# Redesigning a Minibinder for a Clostridial YlbF Family Regulator

The target is a YlbF family regulator from Clostridiaceae; the chain shown may be one domain of it.

Target sequence: MIKVHEKAQELADAMKDNETVVAYREAVKKLEQDEQKKQMVKDFRDLQFAAYNDKMTKGDVSDETRKQMEDLVSVIALNTEVSAYLETEQNFTILFNDIMKVINEAIGVDIIG

Starting design, a 71-residue minibinder: GESLEEKYEKEYFAIAKELGVSEDDASDFWEDIFDAAKKKKYSPRQLKAVHIIALNFLIFWAAKKKKAKSQ

Co-folded model of the target and the binder:
Amino acid sequence: MIKVHEKAQELADAMKDNETVVAYREAVKKLEQDEQKKQMVKDFRDLQFAAYNDKMTKGDVSDETRKQMEDLVSVIALNTEVSAYLETEQNFTILFNDIMKVINEAIGVDIIG
Amino acid sequence: GESLEEKYEKEYFAIAKELGVSEDDASDFWEDIFDAAKKKKYSPRQLKAVHIIALNFLIFWAAKKKKAKSQ
């Protein structure tokens, strides 16, 4: 019990100082200070859900959702801070998934993801 | 050589394969995002942002499909 928790803390400490995690954490802090850019990220998330729901319910992304994707891509492509945030989030997600894959392979089950 | 779009396309589809996203679904997202971008004269920095957006859609889709499958 204690050994597992100690190793988890060592992993957390290593992640805390990792360049990918640092970049993501700093991007989150900066984003939280700008309500307009926060809204752009929220709109992006809403659009991801809309596209998923369209494909699951209609078999393809609807024309309305596709038009919204075109518009939002144009706006985000012009906003270097929002696109940088999305990049750091993406890099963090990849790192986290790689870590979970190591754990899942070691314990012989795919329960974490 | 290879254009930025060609490089990003290769990276995108390589990642889609790694994530287990079907070629049809990955192609749909690529077309929806990059075909719209072709109508604009984006700088190299802006084109990178479009690529990041495309990868974000791909990763989100893979995560949602994985979660739905586990229900």
């Amino acid at each position: 019990m204690i050994k597992v928790h100690e190793k988890a803390q060592e992993l957390a400490d290593a992640m805390k100082d990792n360049e990918t995690v640092v970049a993501y954490r700093e991007a989150v802090k900066k984003l939280e200070q700008d309500e307009q850019k926060k809204q752009m990220v929220k709109d992006f998330r809403d659009l991801q859900f809309a596209a998923y729901n369209d494909k699951m319910t209609k078999g393809d992304v609807s024309d309305e959702t596709r038009k919204q994707m075109e518009d939002l891509v144009s706006v985000i492509a012009l906003n270097t801070e929002v696109s940088a945030y999305l990049e750091t989030e993406q890099n963090f997600t990849i790192l986290f998934n790689d870590i979970m894959k190591v754990i899942n392979e070691a314990i012989g089950v795919d329960i974490i993801g | 050589g290879e254009s930025l779009e060609e490089k990003y396309e290769k990276e995108y589809f390589a990642i889609a394969k790694e994530l287990g996203v079907s070629e049809d679904d990955a192609s749909d997202f690529w077309e929806d995002i990059f075909d719209a971008a072709k109508k604009k004269k984006y700088s190299p920095r802006q084109l990178k942002a479009v690529h990041i957006i495309a990868l974000n859609f791909l990763i989100f889709w893979a995560a949602k499909k994985k979660k739905a499958k586990s229900q």

Every structure and binding outcome described here is computed, and none has been measured in a laboratory.

## Phe57Pro

Relative to the template, meaning the best design so far and here the starting design, Phe57Pro is predicted to bind worse. Position 57 lies in the binder's third helix. In the template, Phe57 sits against the target's Phe44, Leu47, Gln48 and Met69, a largely hydrophobic patch. Pro57 holds no steady contact with the target, and the binder's predicted pose shifts. Asp25 and Asp28 of the binder both lose their salt bridges with the target's Lys55, while the binder's Asp32 gains one. A likely reason is that proline fits poorly inside a helix, so the damage spreads beyond one side chain. The template stays unchanged.

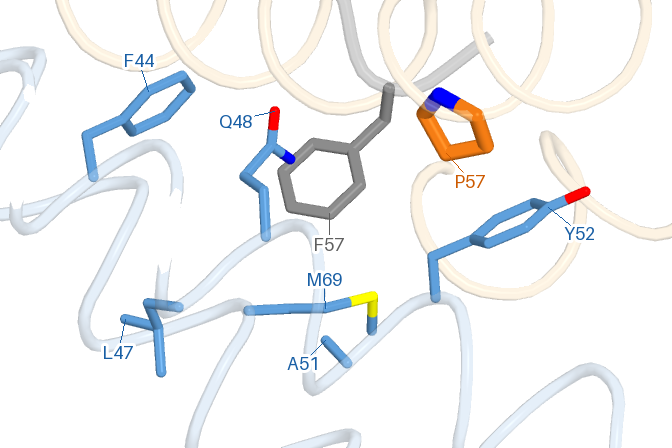
Close-up of Phe57Pro, with the old side chain in gray, the new one in orange and target residues including Phe44, Gln48 and Met69 in blue. Only one of the repeated predictions is pictured each time, with dashes for its possible hydrogen bonds; the text counts only contacts that most of the models share.

## Phe57Leu/Lys64Arg

Benchmarked against the template, the Phe57Leu/Lys64Arg design ranks lower for predicted binding. Both positions are in helix 3. Leu57 keeps contact with the target's Phe44 and Gln48 but gives up Leu47 and Met69, as might be expected of a smaller side chain. Arg64 touches the same target residues as Lys64 did, Phe49 and Tyr52, and carries the same positive charge. Elsewhere, the binder's Phe29 leaves the target's Lys55 and its Val50 leaves Val73. Because the two mutations arrive together, neither can be blamed alone. The template stays as it was.

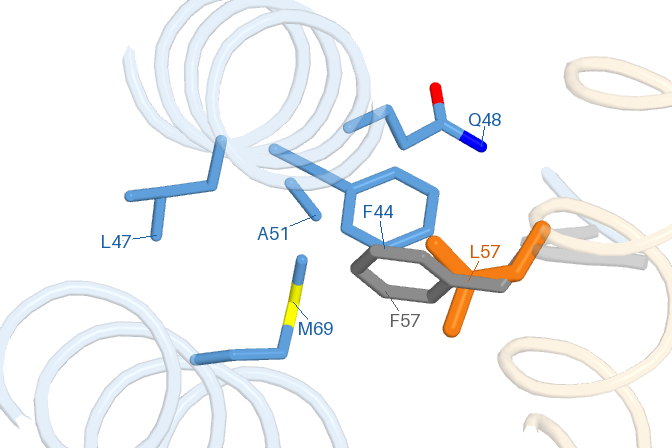
Close-up of Phe57Leu, with the target's Phe44, Leu47, Gln48, Ala51 and Met69.

## Tyr42Leu/Phe60Arg

Introduce Tyr42Leu/Phe60Arg and what you get is a predicted decline in binding. Tyr42 lies in the loop before helix 3, where it hydrogen-bonds to the target's Ser74 and rests on Ala77; Leu42, which has no polar group in its side chain, keeps neither contact. In helix 3, Phe60 touches the target's Gln48 and Phe49. Arg60 keeps Gln48, loses Phe49 and comes close to the target's Arg45. Two positive charges near each other should repel, which may contribute to the decline, although the pair cannot be separated. A new salt bridge between the binder's Lys39 and the target's Glu70 does not rescue the design, and the template is retained.

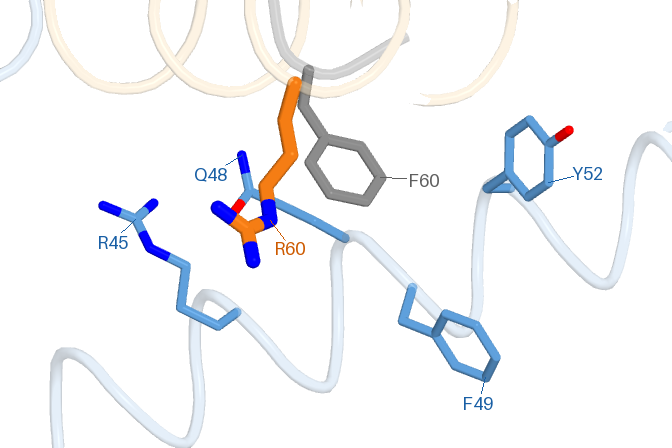
Close-up of Phe60Arg, with the target's Arg45, Gln48, Phe49 and Tyr52.

## Lys64Gln

The predicted binding outlook for Lys64Gln is positive. Lys64, toward the end of helix 3, lies over the target's Phe49 and Tyr52, and neither offers a negative charge to pair with it. Gln64 retains Tyr52 and lets go of Phe49. The binder's Ile59 also picks up a contact with the target's Ile94. A plausible inference is that a neutral side chain suits this aromatic spot better than a charged one that finds no partner. Lys64Gln is carried forward into the template.

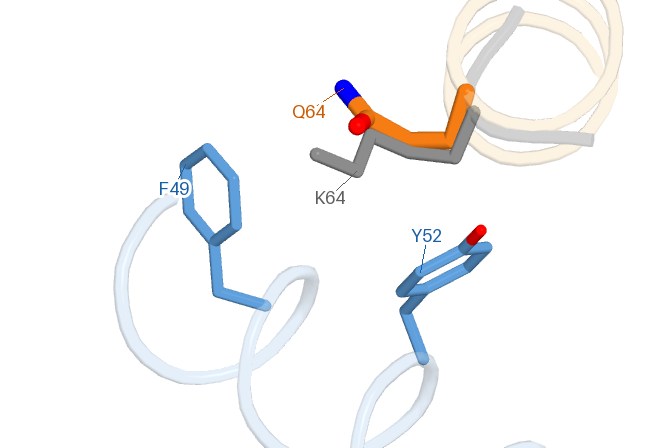
Close-up of Lys64Gln, with the target's Phe49 and Tyr52.

## Gln46Lys

Relative to the template, Gln46Lys is predicted to bind worse. Position 46 is near the start of helix 3, where Gln46 rests on the target's Ala77. Lys46 rests on the same alanine, and no other contact changes. The mutation swaps a neutral polar side chain for a positively charged one, but the contacts themselves do not explain the result. Gln46 stays in the template.

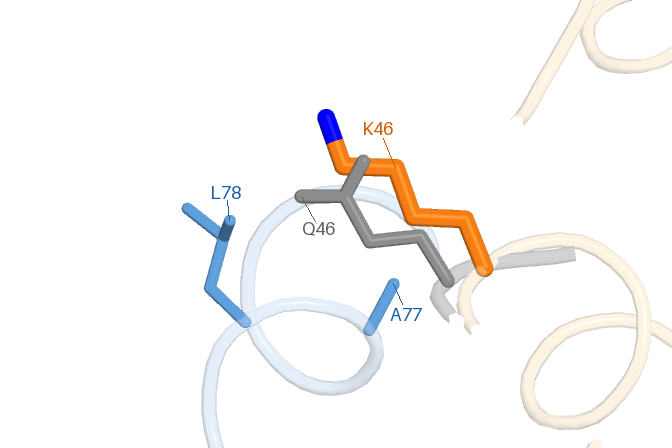
Close-up of Gln46Lys, with the target's Ala77 and Leu78.

## Asp32Leu/Ile53Met

Benchmarked against the template, the Asp32Leu/Ile53Met design ranks higher for predicted binding. Asp32, in helix 2, forms a salt bridge with the target's Arg66. Leu32 cannot, but it still lies against Arg66 and adds the target's Met69. In helix 3, Ile53 touches the target's Phe44, Val73 and Ile76; Met53 keeps all of these and adds Ala77. The new contacts are mainly hydrophobic, so better nonpolar packing may outweigh the lost salt bridge. Nothing here shows which mutation matters more, or whether both help. Both enter the template.

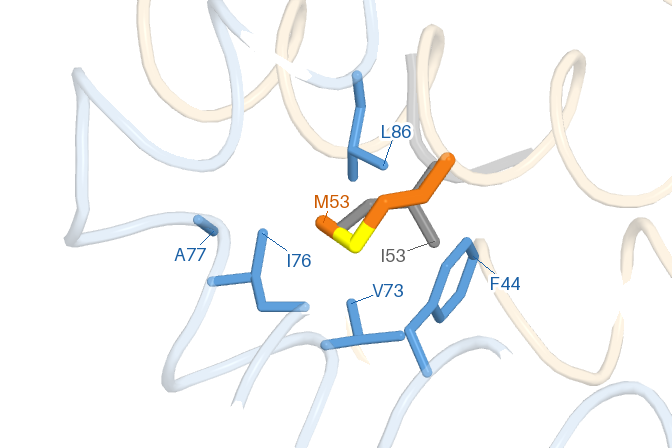
Close-up of Ile53Met, with the target's Phe44, Val73, Ile76, Ala77 and Leu86.

## Ile59Phe

Introduce Ile59Phe and what you get is a predicted improvement in binding. Position 59 is in the second half of helix 3, where Ile59 meets the target only at Gln90. Phe59 turns to a different set of target residues: Thr93, Ile94 and Asn97. Its larger aromatic side chain probably covers more of this surface than isoleucine can. The binder's Asn56 also gains a hydrogen bond to the target's Gln90, while its Lys40 loses one to Ser74. Ile59Phe joins the template.

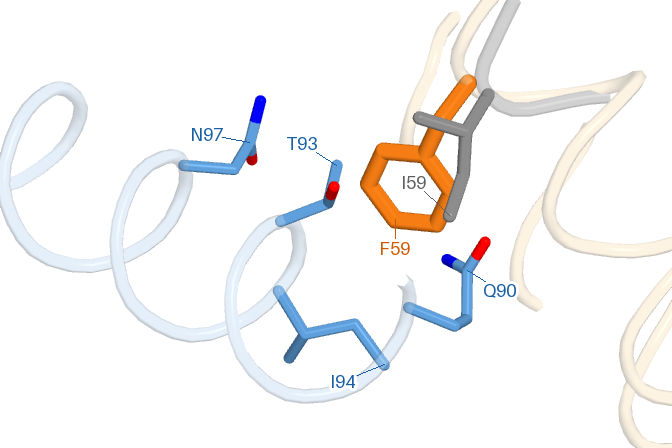
Close-up of Ile59Phe, with the target's Gln90, Thr93, Ile94 and Asn97.

## Gln46Trp/Gln64Leu

The predicted binding outlook for Gln46Trp/Gln64Leu is negative. In this template, Gln46 only grazes the target's Ala77 and Leu78, whereas Trp46 settles firmly on Ser74 and Ala77. Leu64 touches the same pair as Gln64, the target's Phe49 and Tyr52. The direct contacts therefore look no poorer. The losses fall on neighbors: the binder's Tyr42 leaves Ala77, Val50 leaves Val73 and Phe60 leaves Tyr52. The bulk of tryptophan may crowd these residues, but the paired mutations leave that unproven. Neither is kept.

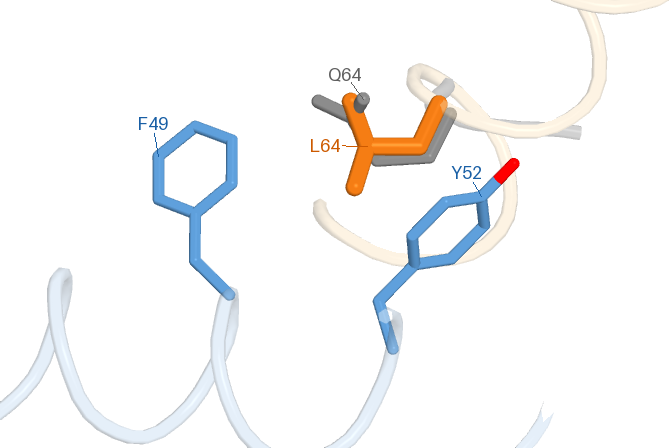
Close-up of Gln64Leu, with the target's Phe49 and Tyr52.

## Leu19Phe/Phe59Lys

Relative to the template, Leu19Phe/Phe59Lys is predicted to bind worse. Residue 19, in helix 1, has no steady contact with the target as either leucine or phenylalanine. At position 59, Lys59 keeps the target's Thr93, now with a hydrogen bond, but abandons Ile94 and Asn97. Contacts to the target's Gln90 from the binder's Leu55 and Asn56 also disappear. Exchanging an aromatic ring for a charged chain probably costs hydrophobic contact at Ile94, though Leu19Phe could also contribute to the decline. The template keeps Leu19 and Phe59.

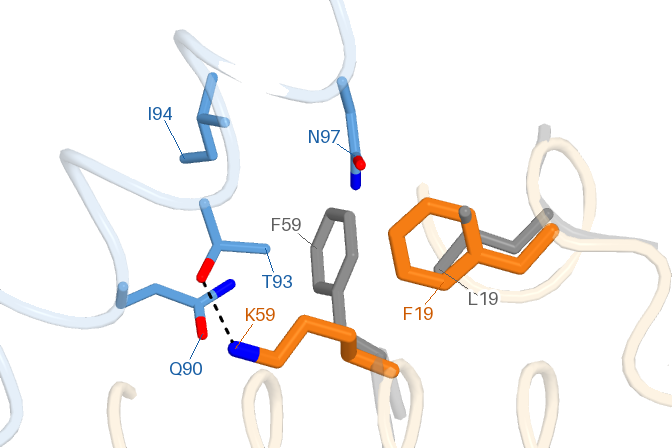
Close-up of Leu19Phe/Phe59Lys, with the target's Gln90, Thr93, Ile94 and Asn97.

## Gln64Met

Benchmarked against the template, the Gln64Met design ranks about equally for predicted binding. Met64 lies on the target's Phe49 and Tyr52, exactly as Gln64 does, and nothing else at the interface changes. Both side chains are uncharged and similar in length, which probably makes them interchangeable here. Gln64 is retained.

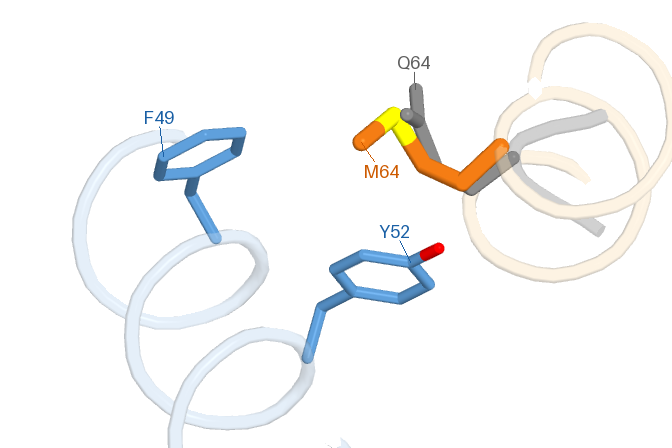
Close-up of Gln64Met, with the target's Phe49 and Tyr52.

## Gln64Ser

Introduce Gln64Ser and what you get is essentially no predicted shift in binding. Ser64 is much shorter, and it keeps the target's Tyr52 while losing Phe49. The binder's neighboring Lys65 moves onto Tyr52 as well, which may make up for some of the lost contact. The template still carries Gln64.

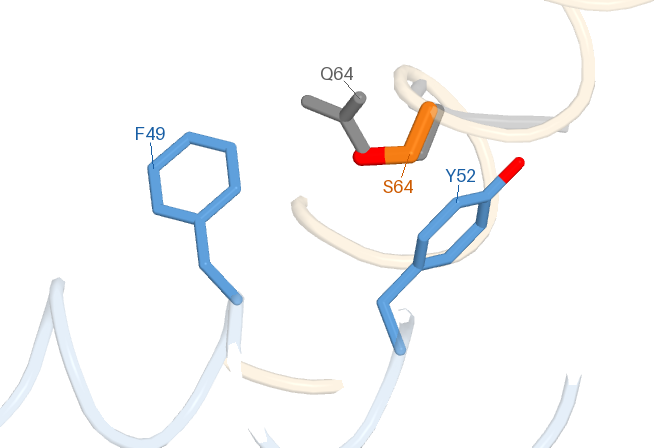
Close-up of Gln64Ser, with the target's Phe49 and Tyr52.

## Lys40Arg

The predicted binding outlook for Lys40Arg is neutral. Position 40 is in the loop between helices 2 and 3, where Lys40 only just reaches the target's Ser74. Arg40 makes a fuller contact with the same serine. The positive charge is unchanged, and the closer touch brings no predicted gain. Lys40 stays.

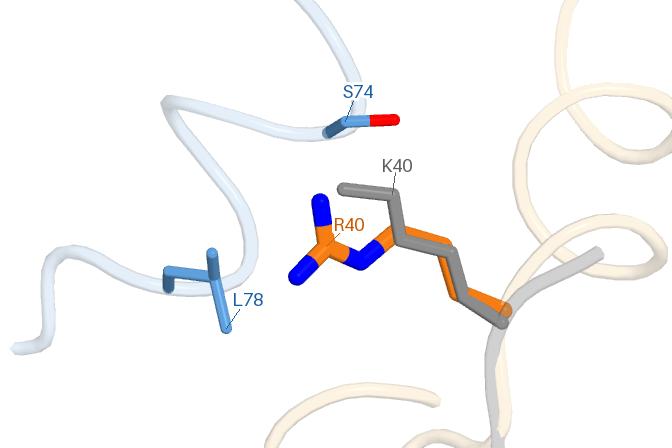
Close-up of Lys40Arg, with the target's Ser74 and Leu78.

## Asn56His/Phe57Val

Relative to the template, Asn56His/Phe57Val is predicted to bind better. These neighbors sit midway along helix 3. Asn56 touches the target's Phe44 and hydrogen-bonds to Arg45, Gln48, Glu89 and Gln90. His56 gives up the side-chain bonds to those four residues, yet it lies against Phe44, Leu86, Glu89 and Gln90 and hydrogen-bonds to the backbone of Leu86. The binder's own backbone at position 56 still bonds to Gln90. Val57 touches the target's Phe44 and Gln48, where Phe57 had touched Gln48, Ala51 and Met69. Histidine's ring may offer broader contact than asparagine, but the two mutations are not tested apart. Both are adopted into the template.

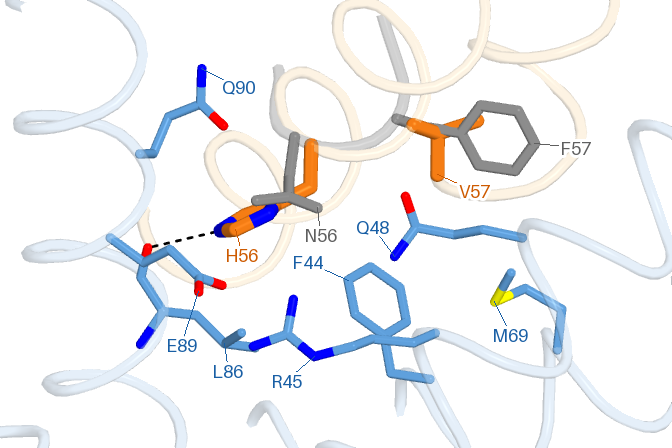
Close-up of Asn56His/Phe57Val, with target residues including Phe44, Gln48, Leu86, Glu89 and Gln90.

## Arg45Asp/Gln46Arg

Benchmarked against the template, the Arg45Asp/Gln46Arg design ranks about equally for predicted binding. At the start of helix 3, the side chain of Arg45 hydrogen-bonds to the backbone of the target's Ala77. Asp45 has no steady contact with the target. Next door, Arg46 keeps Gln46's contact with Ala77 and adds Leu78. The lost and gained contacts may offset each other, but the pairing hides any separate effects. The template does not change.

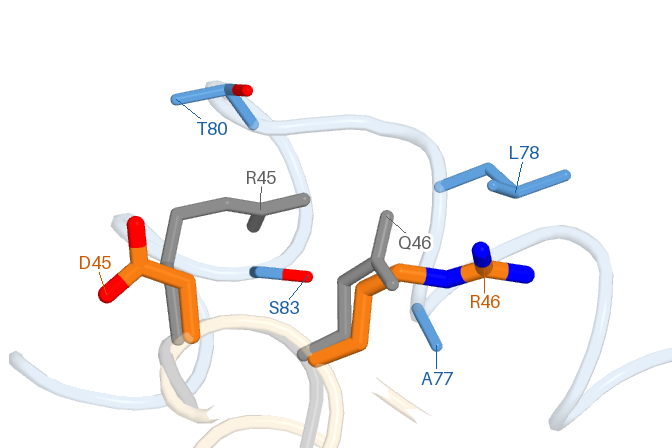
Close-up of Arg45Asp/Gln46Arg, with the target's Ala77, Leu78, Thr80 and Ser83.

## Met53Leu

Introduce Met53Leu and what you get is no clear predicted shift in binding. Leu53 holds on to the target's Phe44, Val73 and Ile76 and loses only Ala77. Around it, the binder's His56 gains a backbone hydrogen bond to the target's Gln48, while Val57 lets go of that same residue. Leucine and methionine are both sizeable hydrophobic side chains, which probably explains why this pocket accepts either. Met53 remains.

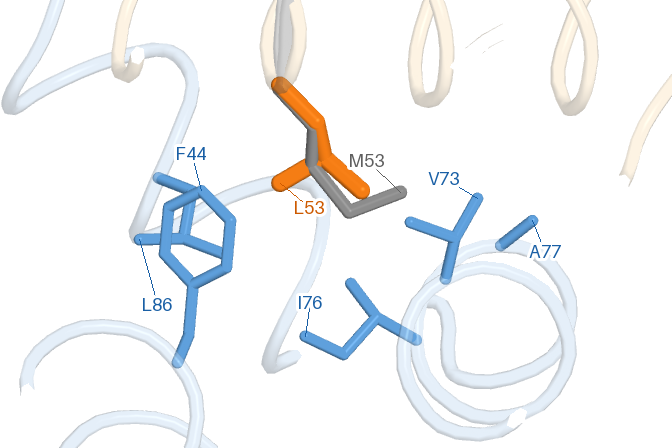
Close-up of Met53Leu, with the target's Phe44, Val73, Ile76, Ala77 and Leu86.

## Phe59Tyr

The predicted binding outlook for Phe59Tyr is neutral. Tyr59 covers the same target residues as Phe59: Thr93, Ile94 and Asn97. The aromatic ring is preserved, and the added hydroxyl forms no new hydrogen bond with the target in the model. The template keeps Phe59.

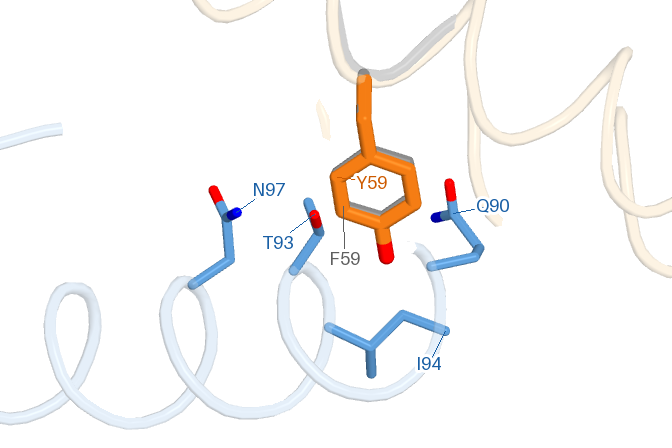
Close-up of Phe59Tyr, with the target's Gln90, Thr93, Ile94 and Asn97.

## Met53Ile/His56Asn

Relative to the template, Met53Ile/His56Asn is predicted to bind worse. Both mutations restore residues from the starting design. Ile53 keeps the target's Phe44, Val73 and Ile76 but loses Ala77. Asn56 recovers hydrogen bonds to the target's Arg45, Gln48, Glu89 and Gln90, but gives up His56's contact with Leu86. More hydrogen bonds evidently do not guarantee a better prediction. The decline fits a useful role for His56, though Met53Ile may share the blame. The template keeps Met53 and His56.

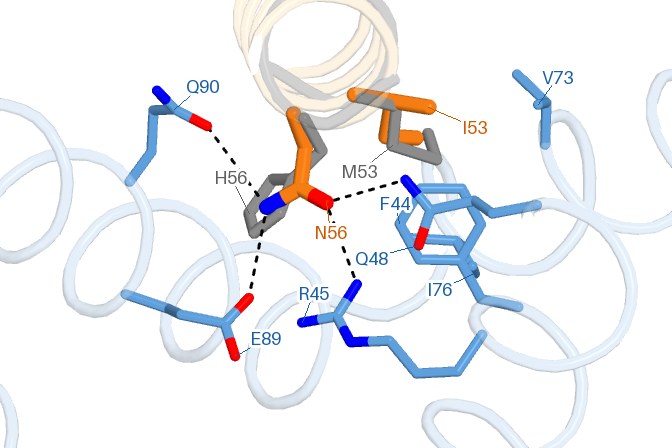
Close-up of Met53Ile/His56Asn, with target residues including Phe44, Gln48, Val73, Glu89 and Gln90.

## Ile52Val

Benchmarked against the template, the Ile52Val design ranks about equally for predicted binding. In helix 3, Ile52 lies on the target's Leu86, Glu87 and Gln90. The slightly smaller Val52 keeps the first two and loses Gln90, and the binder's Arg45 drops its hydrogen bond to the backbone of Ala77. Both side chains are hydrophobic and branched, so the change is probably too mild to matter much. Ile52 stays.

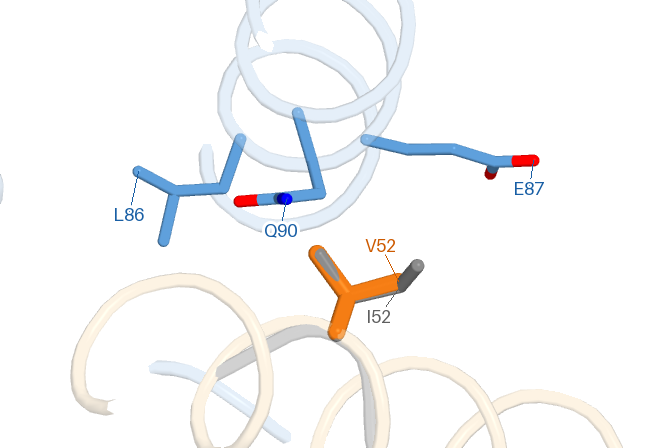
Close-up of Ile52Val, with the target's Leu86, Glu87 and Gln90.

## Asp25Glu/Gln46Tyr

Introduce Asp25Glu/Gln46Tyr and what you get is a predicted decline in binding. Asp25, in helix 2, forms a salt bridge with the target's Lys55. Glu25 has the same charge on a longer side chain, yet it holds no steady contact. Tyr46 keeps the target's Ala77 and adds Leu78, but nearby the binder's Tyr42 loses its hydrogen bond to Ser74 and Val50 leaves Val73. The lost salt bridge is one likely cause, with Tyr46 a possible second. Neither mutation is carried forward.

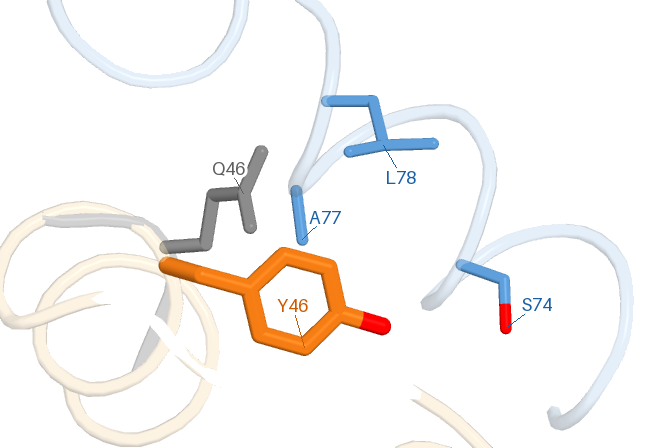
Close-up of Gln46Tyr, with the target's Ser74, Ala77 and Leu78.

## The final design

The overall best is the template that carries Asp32Leu, Ile53Met, Asn56His, Phe57Val, Ile59Phe and Lys64Gln. It is predicted to bind far better than the starting design, and its modelled interface is confident.

Final design: GESLEEKYEKEYFAIAKELGVSEDDASDFWELIFDAAKKKKYSPRQLKAVHIMALHVLFFWAAQKKKAKSQ

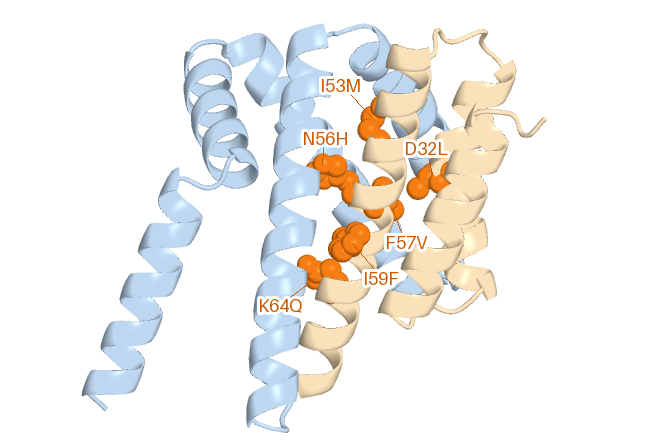
The whole final complex, with the target in pale blue, the binder in pale orange and the side chains that differ from the start shown as orange spheres.

## What this target wants from a binder

The predictions favor a binder whose third helix supplies most of the contact. At position 59 they favor an aromatic side chain over the target's Thr93, Ile94 and Asn97: phenylalanine improves on isoleucine, tyrosine matches it, and lysine, tested alongside another mutation, does worse. Position 53 calls for a hydrophobic side chain against Phe44, Val73 and Ile76, with methionine and leucine about equal.

Position 64, beside the target's Phe49 and Tyr52, favors an uncharged side chain over lysine. Glutamine, methionine and serine rank alike, while leucine's effect is masked by its partner mutation. At position 57, proline is best avoided. Valine there and histidine at 56 succeed as a pair, so their separate merits stay open, as do those of leucine at 32 and methionine at 53.

Position 46, near the target's Ala77, is best left as glutamine: no replacement tried there ranks higher, and the two aromatic ones come with disturbed neighbors. In helix 2, aspartates at 25 and 28 pair with the target's Lys55, and the one trial that alters Asp25 does worse, though not by that change alone. Tyr42 and Phe60 also appear worth keeping, on similarly shared evidence.

The broader lesson is to match each side chain to its surroundings: hydrophobic or aromatic groups on the target's greasy patches, and charges where an opposite charge waits. A longer list of contacts does not by itself predict better binding.